# Shaping a minibinder against a nematode CLIC domain protein

The starting design was a 65-residue minibinder of three helices, set against a largely helical surface of a CLIC N-terminal domain-containing protein from Chromadorea. All structures and outcomes here came from a predictive model, and none was confirmed by experiment.

Target sequence: MADDYQVSQQYENGHHHDSENGTYKPLLELYVKASGIDSKRIGACLFCQEFWMELYALYEIGLVRVEVKTVNINSEAFKRNFLGAQPPIMIEQEKNATYTDNREIEGRIFHLAKEFQVPLFEKDQVVEKKIESLYRNFKLFVRAKAEYDKEKAQSTSMDDLPAQIKSTYNKVVEQLATIDQ

Starting design: MSLKELLKEFYKIFYEKMVKKFGVKPIENKKDLDKEIEELEKELIEGNKRYFRRMVYFYKRYKKS

The binder's first helix ran from target Tyr169 and Leu176 to a hydrophobic patch around target Trp52, Met53 and Tyr56. The following loop formed backbone hydrogen bonds with target Lys40 and Ile42, and the second helix covered target Leu46. The third helix set Phe52 against target Leu134, Tyr135 and Phe138, while its arginines paired with target glutamates.

Each round mutated the template, meaning the best binder design so far, and was judged against it.

## The aromatic patch and the acidic surface

In round 1, Phe22Leu was predicted to weaken binding. At the end of the first helix, Phe22 had rested against target Trp52, Tyr56, Tyr59, Val66 and Val68. Leucine kept target Trp52 and Val68 but exchanged the others for Gln10 and Tyr11. A broad ring probably filled this aromatic and aliphatic patch better than a smaller, branched side chain, and Phe22 stayed.

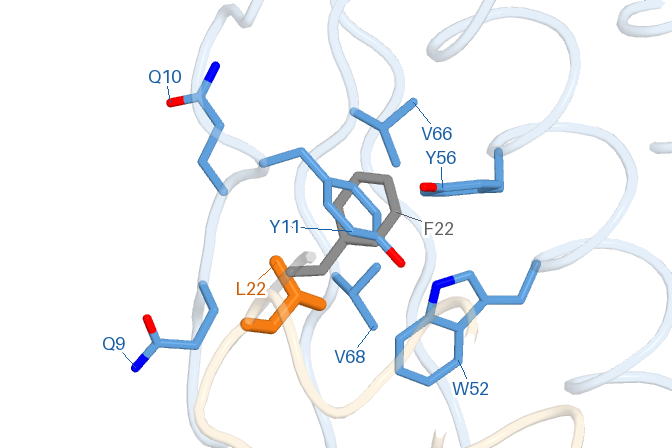
Phe22Leu, with the old side chain in gray, the new one in orange, and target residues including Trp52, Tyr56, Val66 and Val68 in blue. Dashes in these pictures mark polar contacts in a single prediction; the description keeps to bonds found in a majority of the models.

Round 2 combined Arg50Ala + Phe58Tyr + Tyr62Arg, and the variant was predicted to bind worse. In the template, Arg50 formed salt bridges with target Glu50 and Glu106, Phe58 touched target Met53, and Tyr62 lay against target Tyr56 while hydrogen bonding to target Glu60. The variant could not be placed reliably, so its contacts were unknown. Lost charge pairing or disturbed aromatic packing could each have contributed.

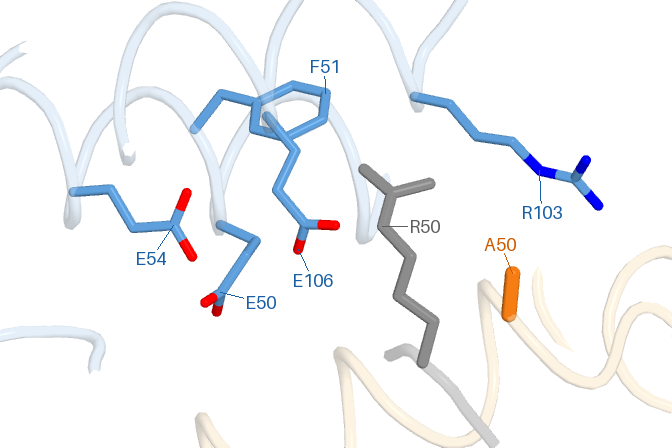
Arg50Ala beside target Glu50, Glu54, Arg103 and Glu106.

## Around target Leu176 and Met53

Leu6Ile, in round 3, was predicted to strengthen binding and entered the template. Both side chains met target Val173, Leu176 and Ala177 from early in the first helix, so the contacts alone did not explain the gain. Isoleucine branches closer to the backbone and may have fitted this helical surface more closely.

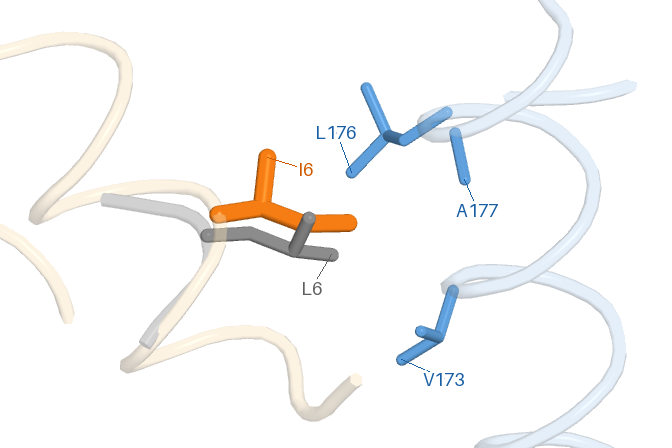
Leu6Ile beside target Val173, Leu176 and Ala177.

Round 4 introduced Lys63His, which was predicted to bind more weakly. Near the end of the third helix, lysine had made a salt bridge with target Asp180 and a hydrogen bond to the backbone of target Ala177. Histidine lost both, although it still touched target Asp180 and hydrogen bonded to it. Being shorter and mostly neutral, it was probably a poorer partner for this acidic site.

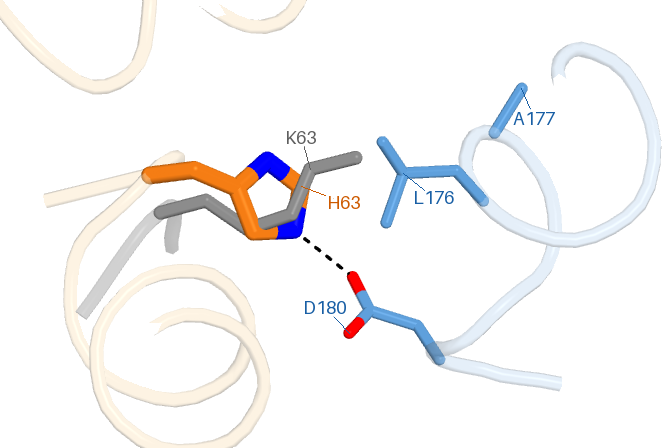
Lys63His near target Leu176, Ala177 and Asp180.

With Phe58Leu in round 5, the design was predicted to bind far worse. The leucine kept the third helix in contact with target Met53 and also reached target Phe121, so its own contacts did not account for the drop. Elsewhere, binder Tyr15, Lys25 and Tyr51 lost packing against target Ile42, Lys40 and Glu50, respectively. The ring may have helped hold the wider interface in position.

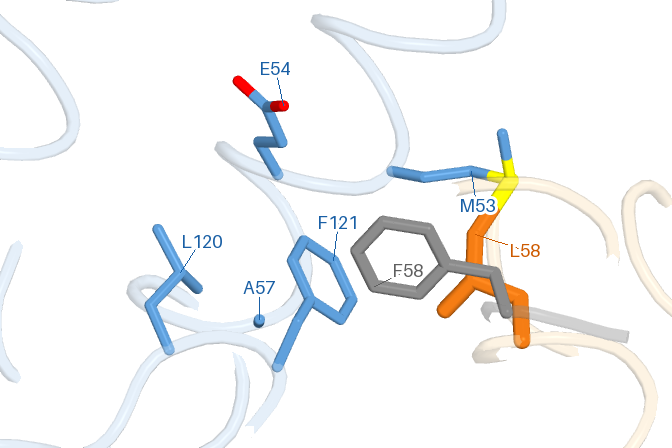
Phe58Leu among target Met53, Glu54, Ala57, Leu120 and Phe121.

Round 6 brought Leu3Phe + Ile13Lys + Met55Phe, a combination that was predicted to bind more tightly and became the template. Phe3 preserved leucine's packing and backbone hydrogen bond with target Tyr169 and extended to target Phe138 and Leu176. Binder position 13 had no consistent target partner before or after, while position 55 went from grazing target Met53 to grazing target Leu176. The wider hydrophobic reach of Phe3 was a plausible contributor, but none of these mutations was tested alone.

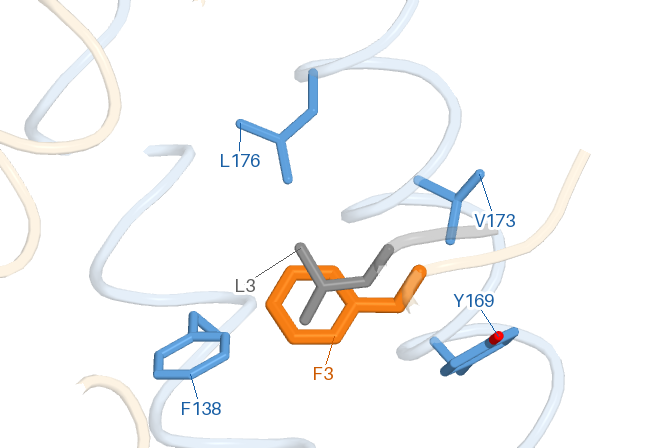
Leu3Phe with target Phe138, Tyr169, Val173 and Leu176.

## The hydrophobic contacts of the first and third helices

In round 7, Phe22Leu + Asn29Asp + Lys49Phe was predicted to weaken binding. Binder position 22 moved off target Trp52 and Tyr56 onto Tyr59 and Val66, and Asp29 in the binder loop only brushed target Arg41. Phe49 spread across target Tyr135, Phe138, Lys139 and Val142 but gave up lysine's salt bridge with target Glu132. Round 1 made Phe22Leu a likely cause, leaving the effects of its companions unresolved.

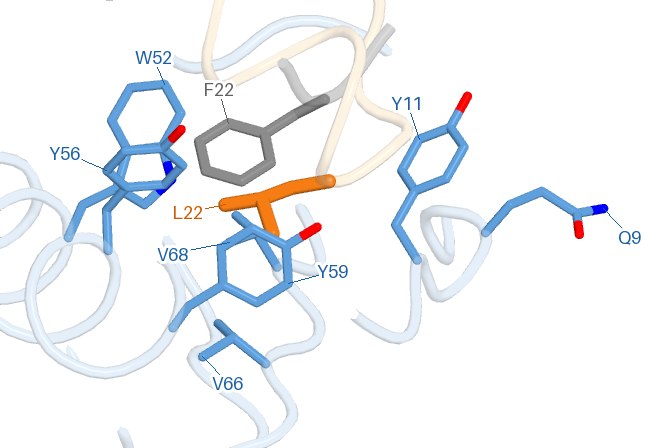
Phe22Leu near target Trp52, Tyr56, Tyr59 and Val66.

The round 8 variant, Phe14Val + Pro26Ser + Phe52Gly, was predicted to bind much more weakly. Phe14 had touched target Gln49, the backbone of Pro26 had hydrogen bonded to target Arg41, and Phe52 had nestled among target Ile131, Leu134, Tyr135 and Phe138. No dependable arrangement emerged for the variant. Removing two rings sacrificed hydrophobic surface, and glycine and serine may have loosened the helix and loop, but these effects could not be separated.

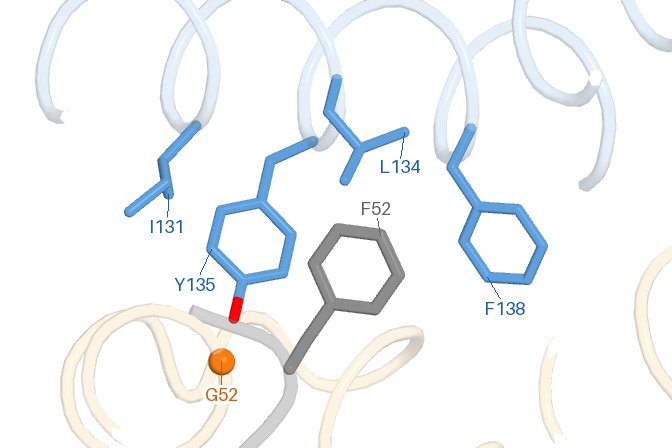
Phe52Gly facing target Ile131, Leu134, Tyr135 and Phe138.

Round 9 made the reversion Ile6Leu and was predicted to bind worse. Isoleucine touched target Val173 and Leu176 in this template, whereas leucine reached only target Leu176. Together with round 3, this showed the same preference in two backgrounds, probably a matter of shape since the residues are isomers. Ile6 remained.

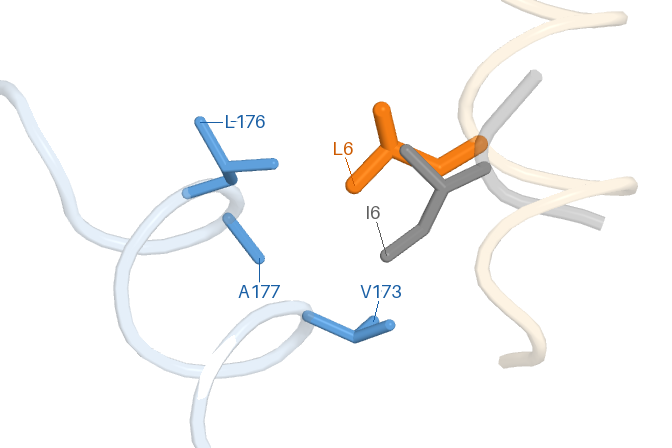
Ile6Leu alongside target Val173, Leu176 and Ala177.

## The target loop around Ile42 and the neighbouring helix

Asn29Asp + Glu36Tyr + Leu44Ile, in round 10, was predicted to bind better, and all three mutations were carried forward. On the second helix, Glu36 had only skimmed target Ser35, Gly43 and Ala44, whereas tyrosine settled against the latter two. Such small residues leave the backbone accessible to a flat ring. Ile44 turned a marginal contact with target Phe138 into packing against target Leu46 and Phe138, while binder position 29 still lacked a steady partner. Closer seating of the second helix was a reasonable explanation, although no single mutation could be credited.

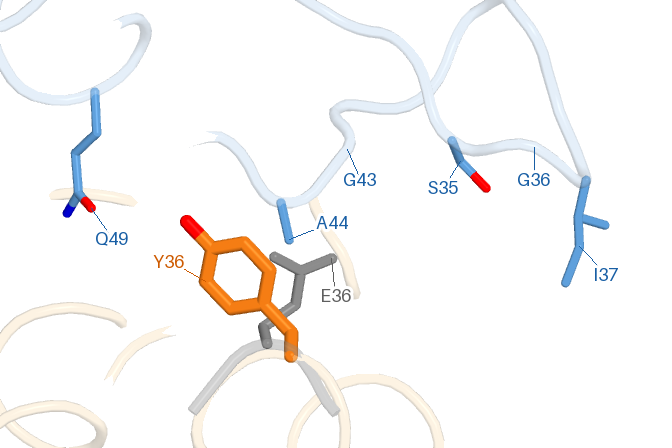
Glu36Tyr near target Ser35, Ile37, Gly43 and Ala44.

Round 11 tested Phe10Leu + Val19Phe + Tyr59Leu, which was predicted to weaken binding greatly. Leu10 lost the contact that phenylalanine had made with target Met53. Val19, late in the first helix, had sat against target Ile42 and Trp52, but the larger Phe19 merely grazed the tryptophan. Leu59 retained tyrosine's partners, target Leu176 and Ile179. The contacts thus pointed toward the first helix without isolating a cause.

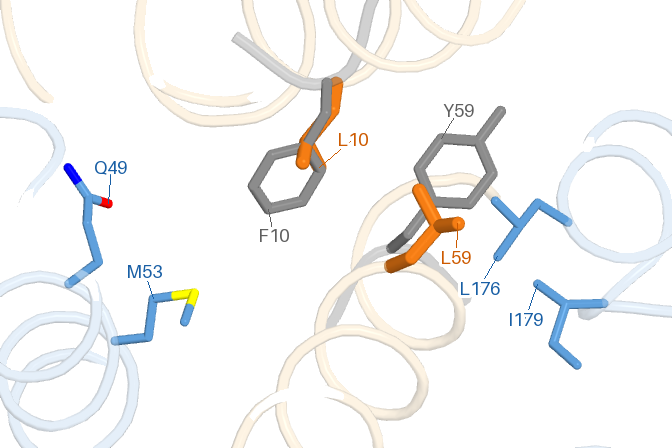
Tyr59Leu and Phe10Leu with target Gln49, Met53, Leu176 and Ile179.

In round 12, Phe22Leu alone on the current template was predicted to bind far more weakly. Leucine held on to target Val66 and Val68 but lost target Trp52, Tyr56 and Tyr59, along with a backbone hydrogen bond to target Ser8. Nearby, binder Lys25 lost its backbone pairing with target Ile42. The ring appeared both to cover the aromatic patch and to steady the adjoining loop.

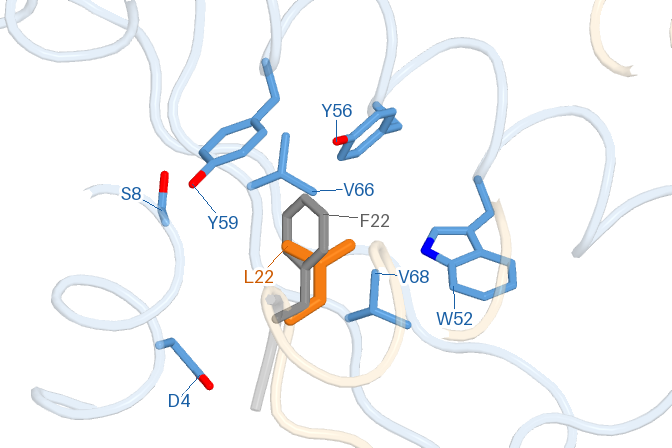
Phe22Leu among target Ser8, Trp52, Tyr56, Tyr59, Val66 and Val68.

Round 13 joined Val19Phe + Lys35Glu + Tyr59Leu, and the result was predicted to bind worse. Phe19 lost valine's contacts with target Ile42 and Trp52, Glu35 gained a glancing contact with target Ile37, and Leu59 again met target Leu176 and Ile179. The binder shifted on the target, and its Lys25 lost a salt bridge with target Asp38 and backbone pairing with target Lys40. Extra bulk at position 19 may have contributed to that movement.

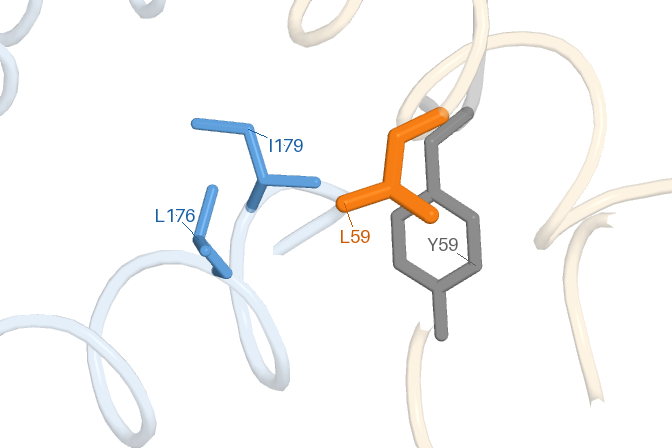
Tyr59Leu beside target Leu176 and Ile179.

Val19Phe by itself, in round 14, was predicted to weaken binding sharply. Phenylalanine touched target Trp52 but no longer target Ile42. Binder Met18 also parted from target Met53, and binder Lys25 lost its backbone hydrogen bond with target Ile42. This mutation was therefore sufficient for a large predicted loss, probably because the ring displaced its neighbours from a space suited to valine.

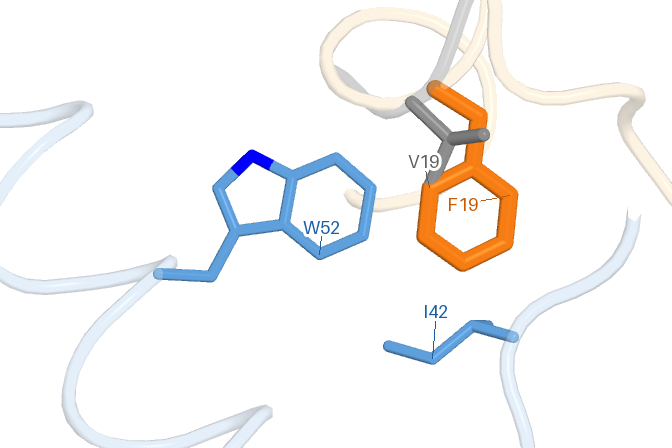
Val19Phe beside target Ile42 and Trp52.

In round 15, Leu7Phe + Phe10Leu + Val19Phe was predicted to bind much worse. Binder position 7 had no lasting target contact with either side chain, Leu10 again failed to hold target Met53, and Phe19 kept only target Trp52. New contacts along the second helix, including Tyr36 with target Gln49, did not compensate. Since Val19Phe alone had caused a large drop, little could be inferred about the other mutations.

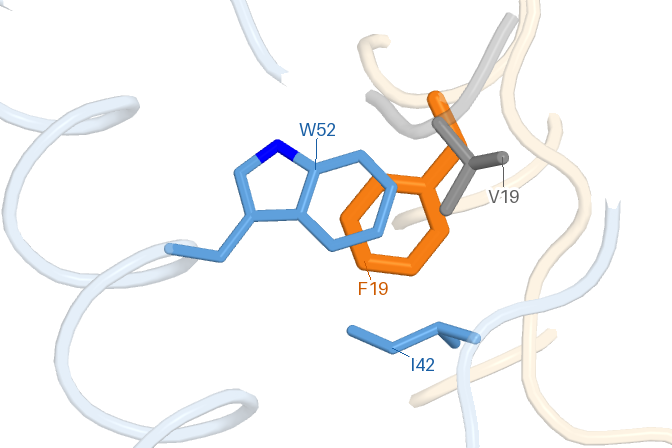
Val19Phe with target residues Ile42 and Trp52.

Round 16 applied Tyr15Phe + Leu40Lys + Phe52Gln, giving a design predicted to bind far more weakly. In the template, Tyr15 lay against target Ile42, Gln49 and Met53, Leu40 against target Leu46, and Phe52 against target Leu134, Phe138 and Leu176. The variant's placement was too uncertain to assign contacts. Putting polar side chains at two hydrophobic sites was a likely liability, although the missing tyrosine hydroxyl may also have mattered.

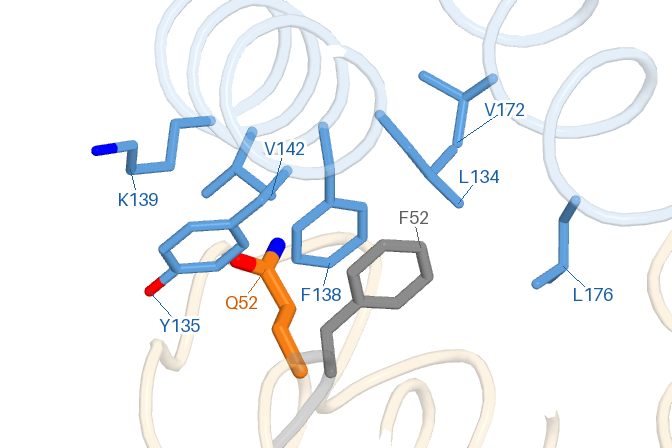
Phe52Gln, with the variant laid onto the earlier design's pose, near target Leu134, Tyr135, Phe138 and Leu176.

## The interface as a whole

The best design was the template from round 10, carrying Leu3Phe + Leu6Ile + Ile13Lys + Asn29Asp + Glu36Tyr + Leu44Ile + Met55Phe. It was predicted to bind far more tightly than the starting design, and its interface was modelled with confidence.

Final design: MSFKEILKEFYKKFYEKMVKKFGVKPIEDKKDLDKYIEELEKEIIEGNKRYFRRFVYFYKRYKKS

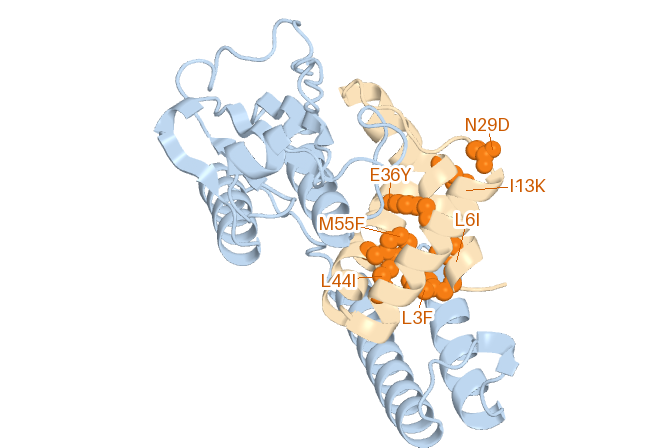
The whole final complex, with the target in pale blue, the binder in pale orange, and side chains that differ from the start as orange spheres.

The predictions favored hydrophobic side chains matched to each site in size and shape. Single mutations gave the clearest evidence: the binder did best with isoleucine at position 6 against target Leu176, compact valine at 19 against target Ile42 and Trp52, phenylalanine at 22 on the aromatic patch, and phenylalanine at 58 beside target Met53. At position 63 they favored a long, positive side chain facing target Asp180.

Combined mutations gave more tentative support to binder Phe3 near target Tyr169, Tyr36 over target Gly43 and Ala44, Leu40 and Ile44 around target Leu46, Phe52 against target Phe138, and Arg50 between target Glu50 and Glu106.

The predictions argued against leucine at binder positions 6, 22 and 58, a bulky ring at 19 and histidine at 63, and less directly against glycine or a polar residue at 52. Several disfavored variants also lost contacts at binder Lys25, suggesting that this target is best served by side chains that fill its hydrophobic patches while leaving the binder loop paired with target Lys40 and Ile42.